Student: What is the starting design, and how does it sit on its target?
The target, a DUF4019 domain-containing protein from a Gammaproteobacteria bacterium: MSVKCLKSGFAHICLFAAMFMLLACEKTLEVDPNEVAGSFYTHLKNKDFEAASQMLSEGILGTASRQRWIDFMANVQTDLGGLKNIRIRNVETNTVRAGRMFTFDVSGQYENGNSAETLTLFQSLSASDLEIVSYVVKANGLKAVVPY
The 70-residue minibinder: NEEYEEFDRLVSESLRKRKEKADSEDGEIKQLPPAVLAFESLKNEQDRYDIFEYIRKQYSEEELKEILAV

Predicted complex (target, then binder):
């Protein structure tokens, strides 16, 4: 066998391996948790509570109906005024065998006050999307009660 | 496994009671940890078991009973 044949065969093997690794990378590409958190808060800023509620996990919807969660999110903005801006203060990531959990510490700026908020997203190994498993709001003047 | 099945029963009962209370009042019920809600969202039994193991490493048996109580 000539050196040219060996080099040609090796180059084909490397190209296929590189293509396979690129396909594997694409299959493992994940939704950016910052984009999902941003999308949730954009819905809240637009007072699109139905769209925000569509991001809730089946687990959190086990605590209360989707409509009760919609009412909660709307009532937060009744109590504090409209949401103007947010700032992500910290993101904690917990990786377990079943998936990944991302916990956002968020400062909320509302027309009539500020909040400390926690948003937790979960992605199972079997799911492509991140879903909300916790949303907590703390603020002076908040009368709305987190639904169960 | 008996511990897993007991945990699953406790979570299901806690969610049922919470949902009943959510309709009737603004009483203070401690919000469930996100990992418990992740557990409830999962359908695959191995994934549910893996989250259960994570949860019991984070909380004592007494803490879990307190958290799940309504």
């Amino acid at each position: 066998m000539s050196v040219k044949c060996l080099k040609s065969g090796f180059a084909h093997i490397c190209l296929f391996a590189a293509m396979f690794m690129l396909l594997a990378c694409e299959k493992t590409l994940e939704v950016d948790p910052n984009e999902v958190a941003g999308s949730f808060y954009t819905h809240l800023k637009n007072k699109d509570f139905e769209a925000a509620s569509q991001m809730l996990s089946e687990g959190i919807l086990g605590t209360a109906s989707r409509q009760r969660w919609i009412d909660f999110m709307a009532n937060v903005q009744t109590d504090l005024g409209g949401l103007k801006n947010i700032r992500i203060r910290n993101v904690e990531t917990n990786t377990v065998r079943a998936g990944r959990m991302f916990t956002f510490d968020v400062s909320g700026q509302y027309e009539n006050g500020n909040s400390a908020e926690t948003l937790t997203l979960f992605q199972s190994l079997s799911a492509s999307d991140l879903e909300i498993v916790s949303y907590v709001v703390k603020a002076n003047g908040l009368k709305a009660v987190v639904p169960y | 496994n008996e511990e897993y099945e007991e945990f699953d029963r406790l979570v299901s009962e806690s969610l049922r009671k919470r949902k009943e209370k959510a309709d009737s009042e603004d009483g203070e019920i401690k919000q469930l940890p996100p990992a418990v809600l992740a557990f409830e969202s999962l359908k695959n039994e191995q994934d549910r078991y893996d989250i259960f193991e994570y949860i019991r490493k984070q909380y004592s048996e007494e803490e879990l009973k307190e958290i799940l109580a309504v």

Tutor: All structures here are modeled, so every effect on binding is a prediction, not a measurement. The binder's first helix lies along target residues Leu61 to Arg68. Its second covers the target's Gly59 and Ile60 and strand residues such as Phe122 and Val133, and its third reaches Val96 to Ala98. Each step is compared with the baseline, the best design so far.

Student: What does L15H do?

Tutor: Predicted affinity is much lower. The binder's Leu15, in the first helix, rests on the target's Gly62 and Thr63. With histidine there is no reliable placement of the binder, so I can only infer that a polar ring suits this spot poorly.

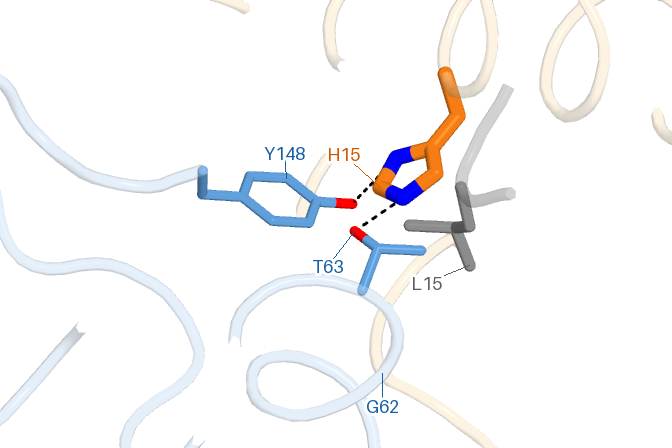
L15H near the target's Gly62, Thr63 and Tyr148, with the old side chain gray, the new one orange and target residues blue. Only one of the repeated predictions is pictured each time, with dashes for its possible hydrogen bonds; a bond that most other predictions lack is treated as absent in the text.

Student: And D47E?

Tutor: Predicted affinity is higher, making this the baseline. In the binder's third helix, Asp47 lies against the target's Ala98. Glutamate, one carbon longer, instead hydrogen-bonds to the target's Ser124 and Ser126, which may explain the gain.

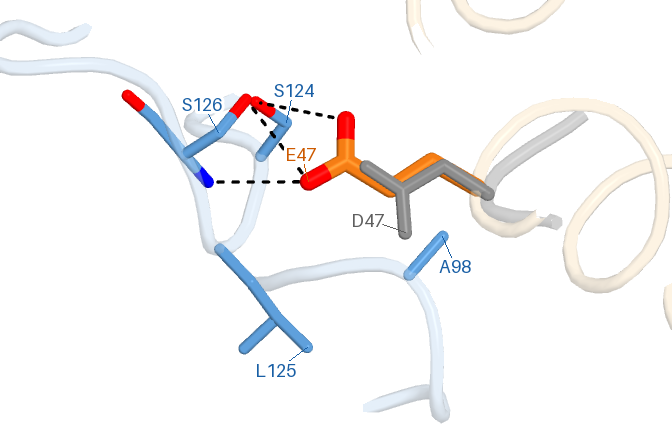
D47E beside the target's Ala98, Ser124 and Ser126.

Student: What about L37A?

Tutor: It gives much higher predicted affinity and is carried forward. Leu37, in the binder's second helix, contacts the target's Gly59, Ile60 and Val133; alanine gives up Ile60. Meanwhile the binder's Lys19 gains the target's Gly62 and Ser65, and its Ala22 gains Ala64, so the benefit may come from how the first helix settles.

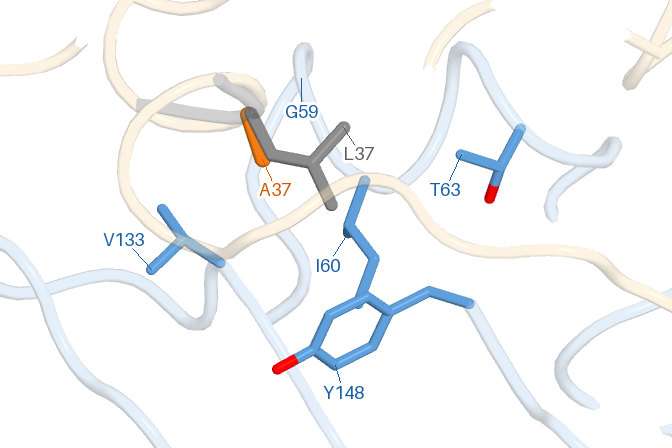
L37A with the target's Gly59, Ile60 and Val133.

Student: How does D23E fare?

Tutor: Predicted affinity is far lower. In this baseline, Asp23 of the binder's first helix hydrogen-bonds to both side chain and backbone of the target's Ser65. Glutamate makes no lasting contact here, and the binder's Gly27 loses its backbone bond to the target's Arg68.

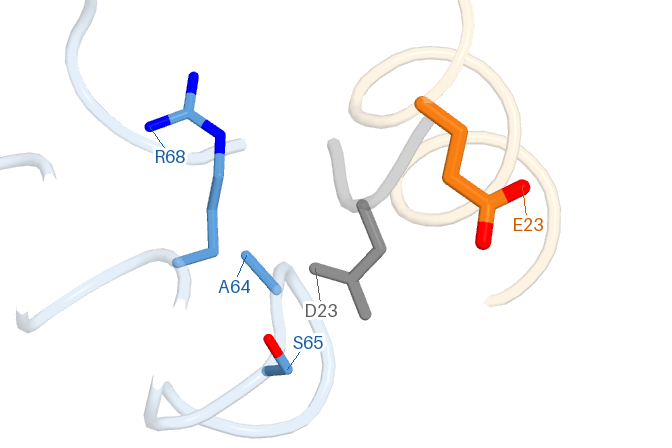
D23E near the target's Ala64, Ser65 and Arg68.

Student: What happens with K19F and D50S together?

Tutor: The pair leaves predicted affinity much lower. The binder's Lys19 runs along target residues Gly62 to Ser65 and hydrogen-bonds to the Leu61 backbone. Phenylalanine cannot donate that bond and meets the target's Tyr148 instead, in a shifted pose. Ser50, in the binder's third helix, keeps aspartate's contacts with the target's Arg97 and Ala98 and adds a backbone bond. I suspect K19F, though this step cannot separate them.

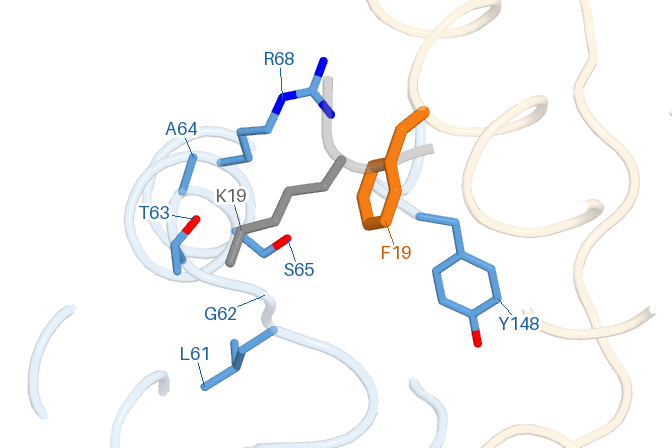
K19F with target residues Leu61 to Ser65 and Tyr148.

Student: And D23S with E53W?

Tutor: Predicted affinity is far lower. The binder's Ser23 loses aspartate's bonds to the target's Ser65 and only grazes Arg68. In the binder's third helix, Glu53 just brushes the target's Arg97, and tryptophan finds no stable partner. The lost bonds are a plausible cause, but either substitution could contribute.

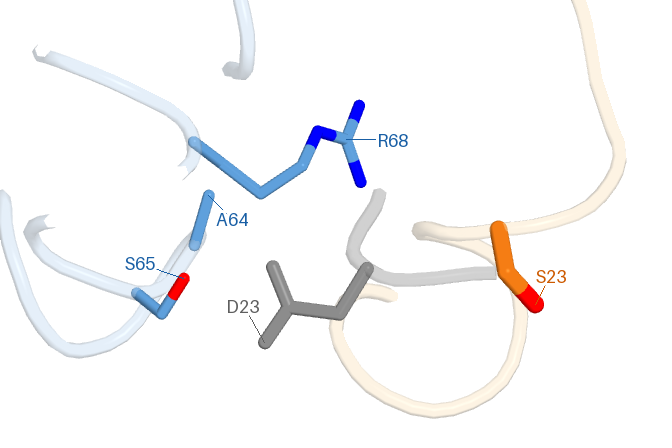
D23S near the target's Ser65 and Arg68.

Student: What comes of A37T and E40A?

Tutor: Higher predicted affinity, so both join the baseline. The binder's Thr37 regains the target's Ile60 while keeping Gly59 and Val133. Nearby, the binder's Glu40 leans on Gly59, which alanine hardly reaches. Threonine may fill the space better, or shedding an acid near the target's Glu58 may help; neither is isolated.

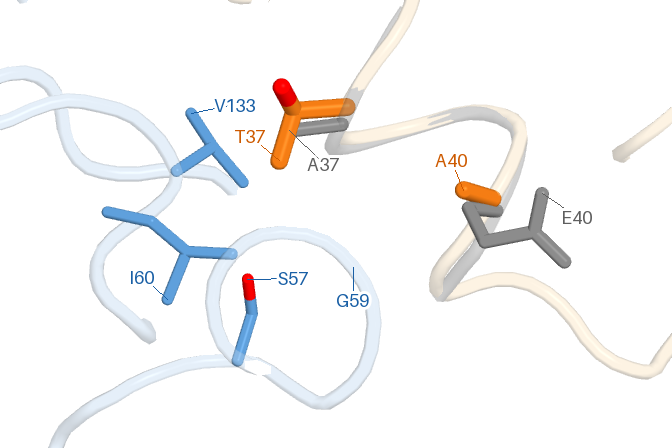
A37T and E40A around the target's Gly59, Ile60 and Val133.

Student: Does N44Q change anything?

Tutor: Predicted affinity is about the same, and the baseline stays. The binder's loop residue Asn44 skims the target's Ser126, and the longer glutamine hydrogen-bonds to it. That bond may merely replace one to water.

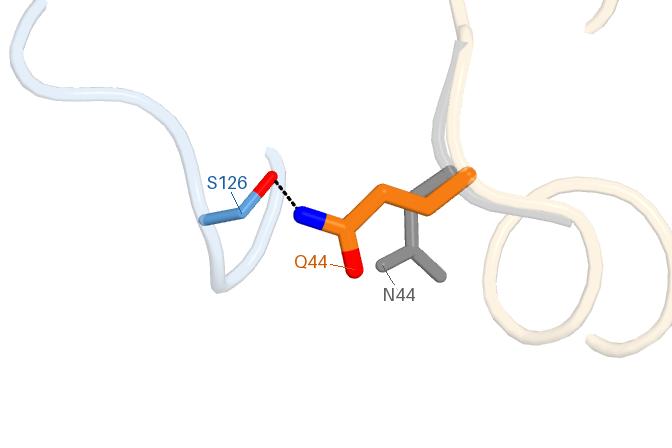
N44Q beside the target's Ser126.

Student: What about K19W?

Tutor: Alone, it makes predicted affinity much lower. Tryptophan keeps lysine's bond to the target's Leu61 backbone and its Thr63 contact, but trades Gly62, Ala64 and Ser65 for Arg68 and Pro147. The pose shifts, and the binder's Leu15 loses its contacts. Apparently that bond is not enough without a slender chain that fits along the surface.

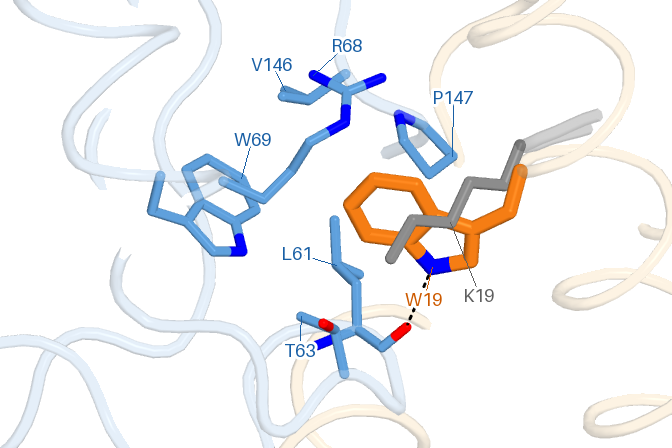
K19W with the target's Leu61, Thr63, Arg68 and Pro147, the old binder overlaid on the new pose.

Student: And Y54S?

Tutor: Predicted affinity ends up far lower. Tyr54, in the binder's third helix, covers the target's Val96 and hydrogen-bonds to Asn94. Serine keeps a hydroxyl but evidently lacks the reach, scarcely meeting Val96. Some first-helix contacts with the target's Ser65 also go.

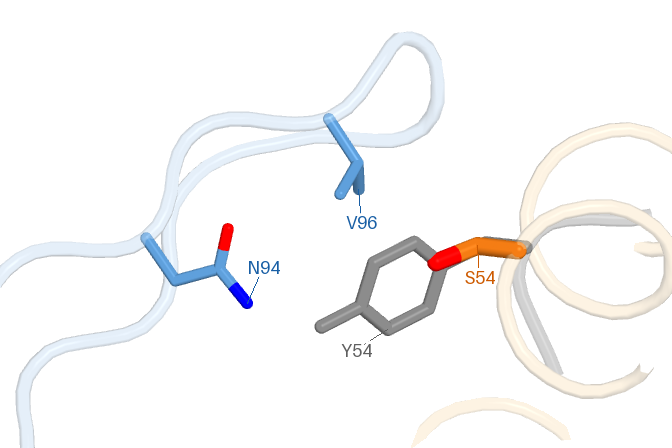
Y54S by the target's Asn94 and Val96.

Student: What if D23E is paired with L42T?

Tutor: Predicted affinity is essentially unchanged, and neither is kept. This time the binder's Glu23 retains aspartate's hydrogen bonds to the target's Ser65, while loop residue Thr42 has only a faint hold on the target's Phe122, where leucine sat. So keeping the Ser65 bonds may matter more than which acid makes them. The contacts don't explain why glutamate manages it here.

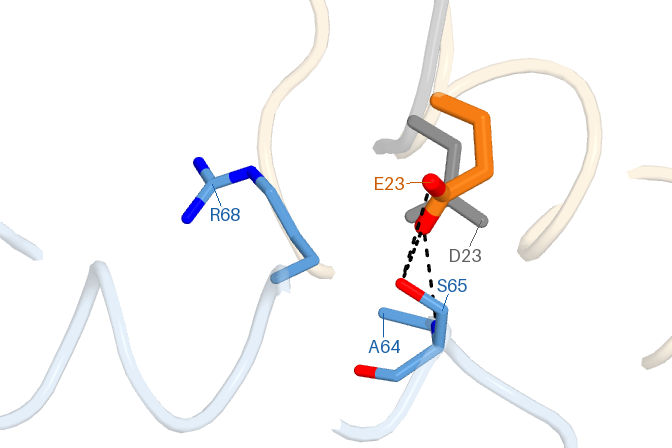
D23E with the target's Ala64, Ser65 and Arg68.

Student: How do A35W and A40L do?

Tutor: Together they give lower predicted affinity. In the binder's second helix, Ala35 just grazes the target's Met101, whereas tryptophan spreads over Asn94, Val96, Met101 and Phe122. Leu40, like alanine, hardly meets the target's Gly59. The binder's Lys19 loses its bond to the target's Leu61, so added bulk may disturb the fit elsewhere.

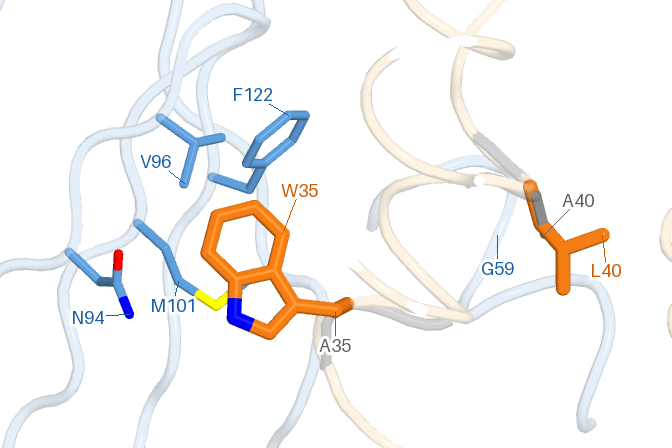
A35W and A40L with the target's Gly59, Val96, Met101 and Phe122.

Student: And L15I with N44T?

Tutor: Predicted affinity is much lower. The binder's Ile15 keeps the target's Gly62 but loses Thr63, Thr44 loses asparagine's light touch on Ser126, and the Lys19 bond to the target's Leu61 disappears. Isoleucine branches close to the backbone and may fit less well than leucine, though the pair shares the result.

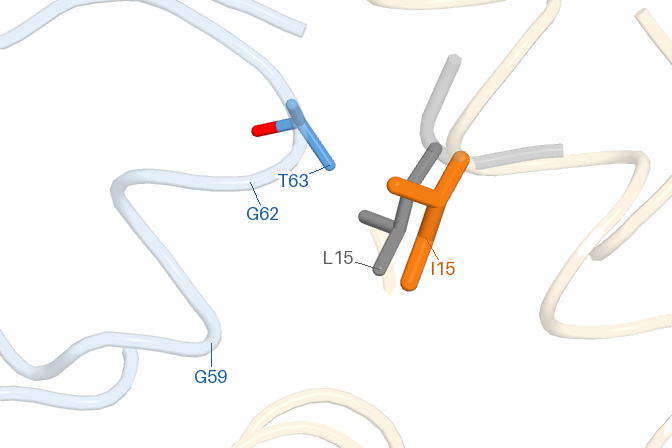
L15I near the target's Gly62 and Thr63.

Student: What does T37L do?

Tutor: Predicted affinity barely moves, so threonine stays. Leucine keeps the target's Gly59, Ile60 and Val133 and adds Thr63. Leucine was the starting residue, so the earlier gain from alanine cannot simply mean that smaller is better; the surrounding sequence seems to matter.

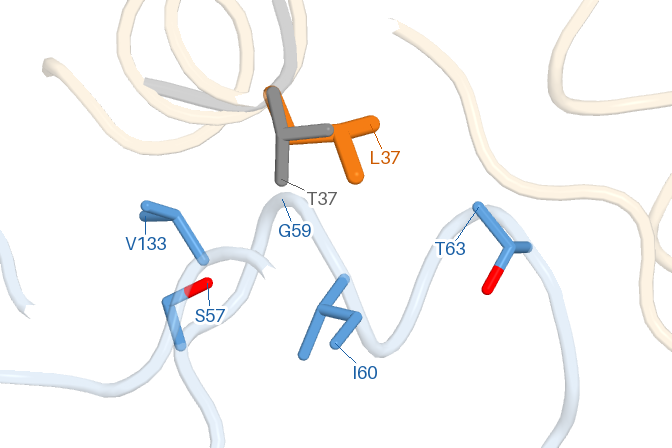
T37L among the target's Gly59, Ile60, Thr63 and Val133.

Student: And K43A?

Tutor: Lower predicted affinity follows. The binder's loop residue Lys43 forms a salt bridge with the target's Glu58, and alanine has neither the charge nor the reach. Some first-helix contacts with the target's Gly62 and Ser65 vanish too, so the bridge may help hold the pose.

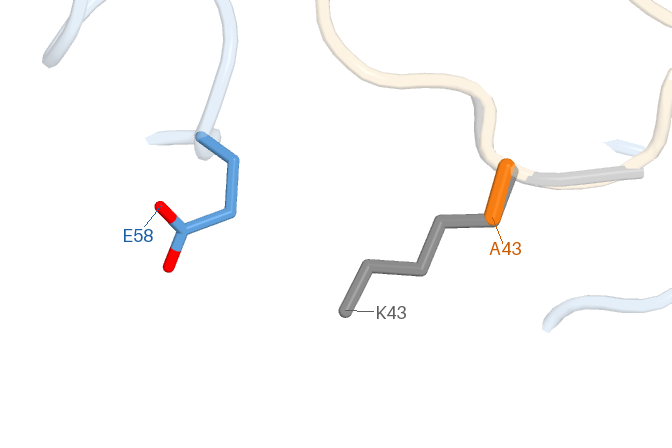
K43A opposite the target's Glu58.

Student: What about L42T alone?

Tutor: Predicted affinity holds level, leaving the baseline in place. Threonine only brushes the target's Phe122 and Ser124, but the binder's Ile51 now meets Phe122, perhaps making up for the leucine.

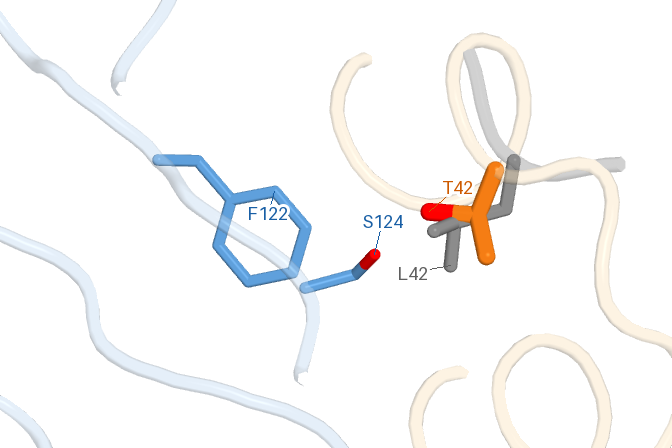
L42T near the target's Phe122 and Ser124.

Student: How do K19N and T37M fare?

Tutor: Predicted affinity is far lower. The binder's shorter Asn19 bonds to the target's Gly62 backbone instead of Leu61 and otherwise keeps only Thr63, while the binder's Asp23 loses its Ser65 bonds. Met37 retains threonine's partners, which points toward K19N without proving it.

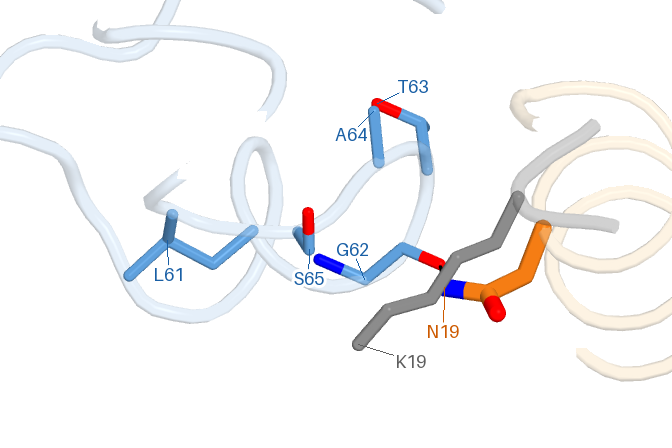
K19N along target residues Leu61 to Ser65.

Student: And E47S?

Tutor: There is no clear change in predicted affinity, so glutamate stays. Serine loses the bonds to the target's Ser124 and Ser126 and just grazes Ala98. Those bonds therefore look dispensable here, and may not explain the earlier gain from D47E.

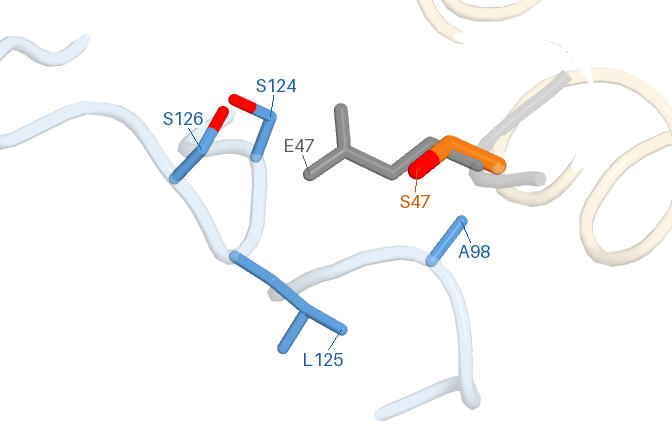
E47S with the target's Ala98, Ser124 and Ser126.

Student: Which design comes out best?

Tutor: The one carrying L37T, E40A and D47E, with much higher predicted affinity than the start and a confidently modeled interface.
Its sequence: NEEYEEFDRLVSESLRKRKEKADSEDGEIKQLPPAVTAFASLKNEQERYDIFEYIRKQYSEEELKEILAV

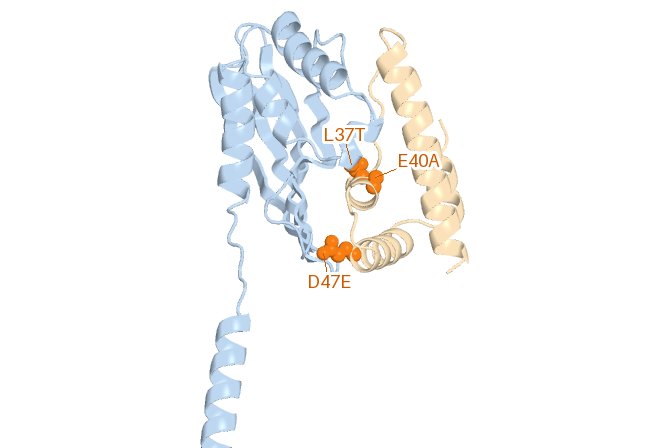
The final complex, with the target pale blue, the binder pale orange and side chains that differ from the start as orange spheres.

Student: So what does this target want from a binder?

Tutor: The predictions favor a close fit along target residues Leu61 to Ser65. On the binder, that means leucine at 15, a long, slender lysine at 19, and an acid at 23 that bonds to the target's Ser65, with aspartate the safer choice. They also favor Tyr54 reaching the target's Asn94 and Val96, and Lys43 pairing with its Glu58.

Binder position 37 suits threonine or leucine against the target's Gly59, Ile60 and Val133, at least with alanine at 40. Positions 42, 44 and 47 tolerate some change, though glutamate is preferred to aspartate at 47. Avoid aromatic rings at 15 and 19, and shortening 43 or 54. Be wary of adding bulk at 35 and 40 together, since extra contacts need not raise predicted affinity when the first helix loses part of its grip.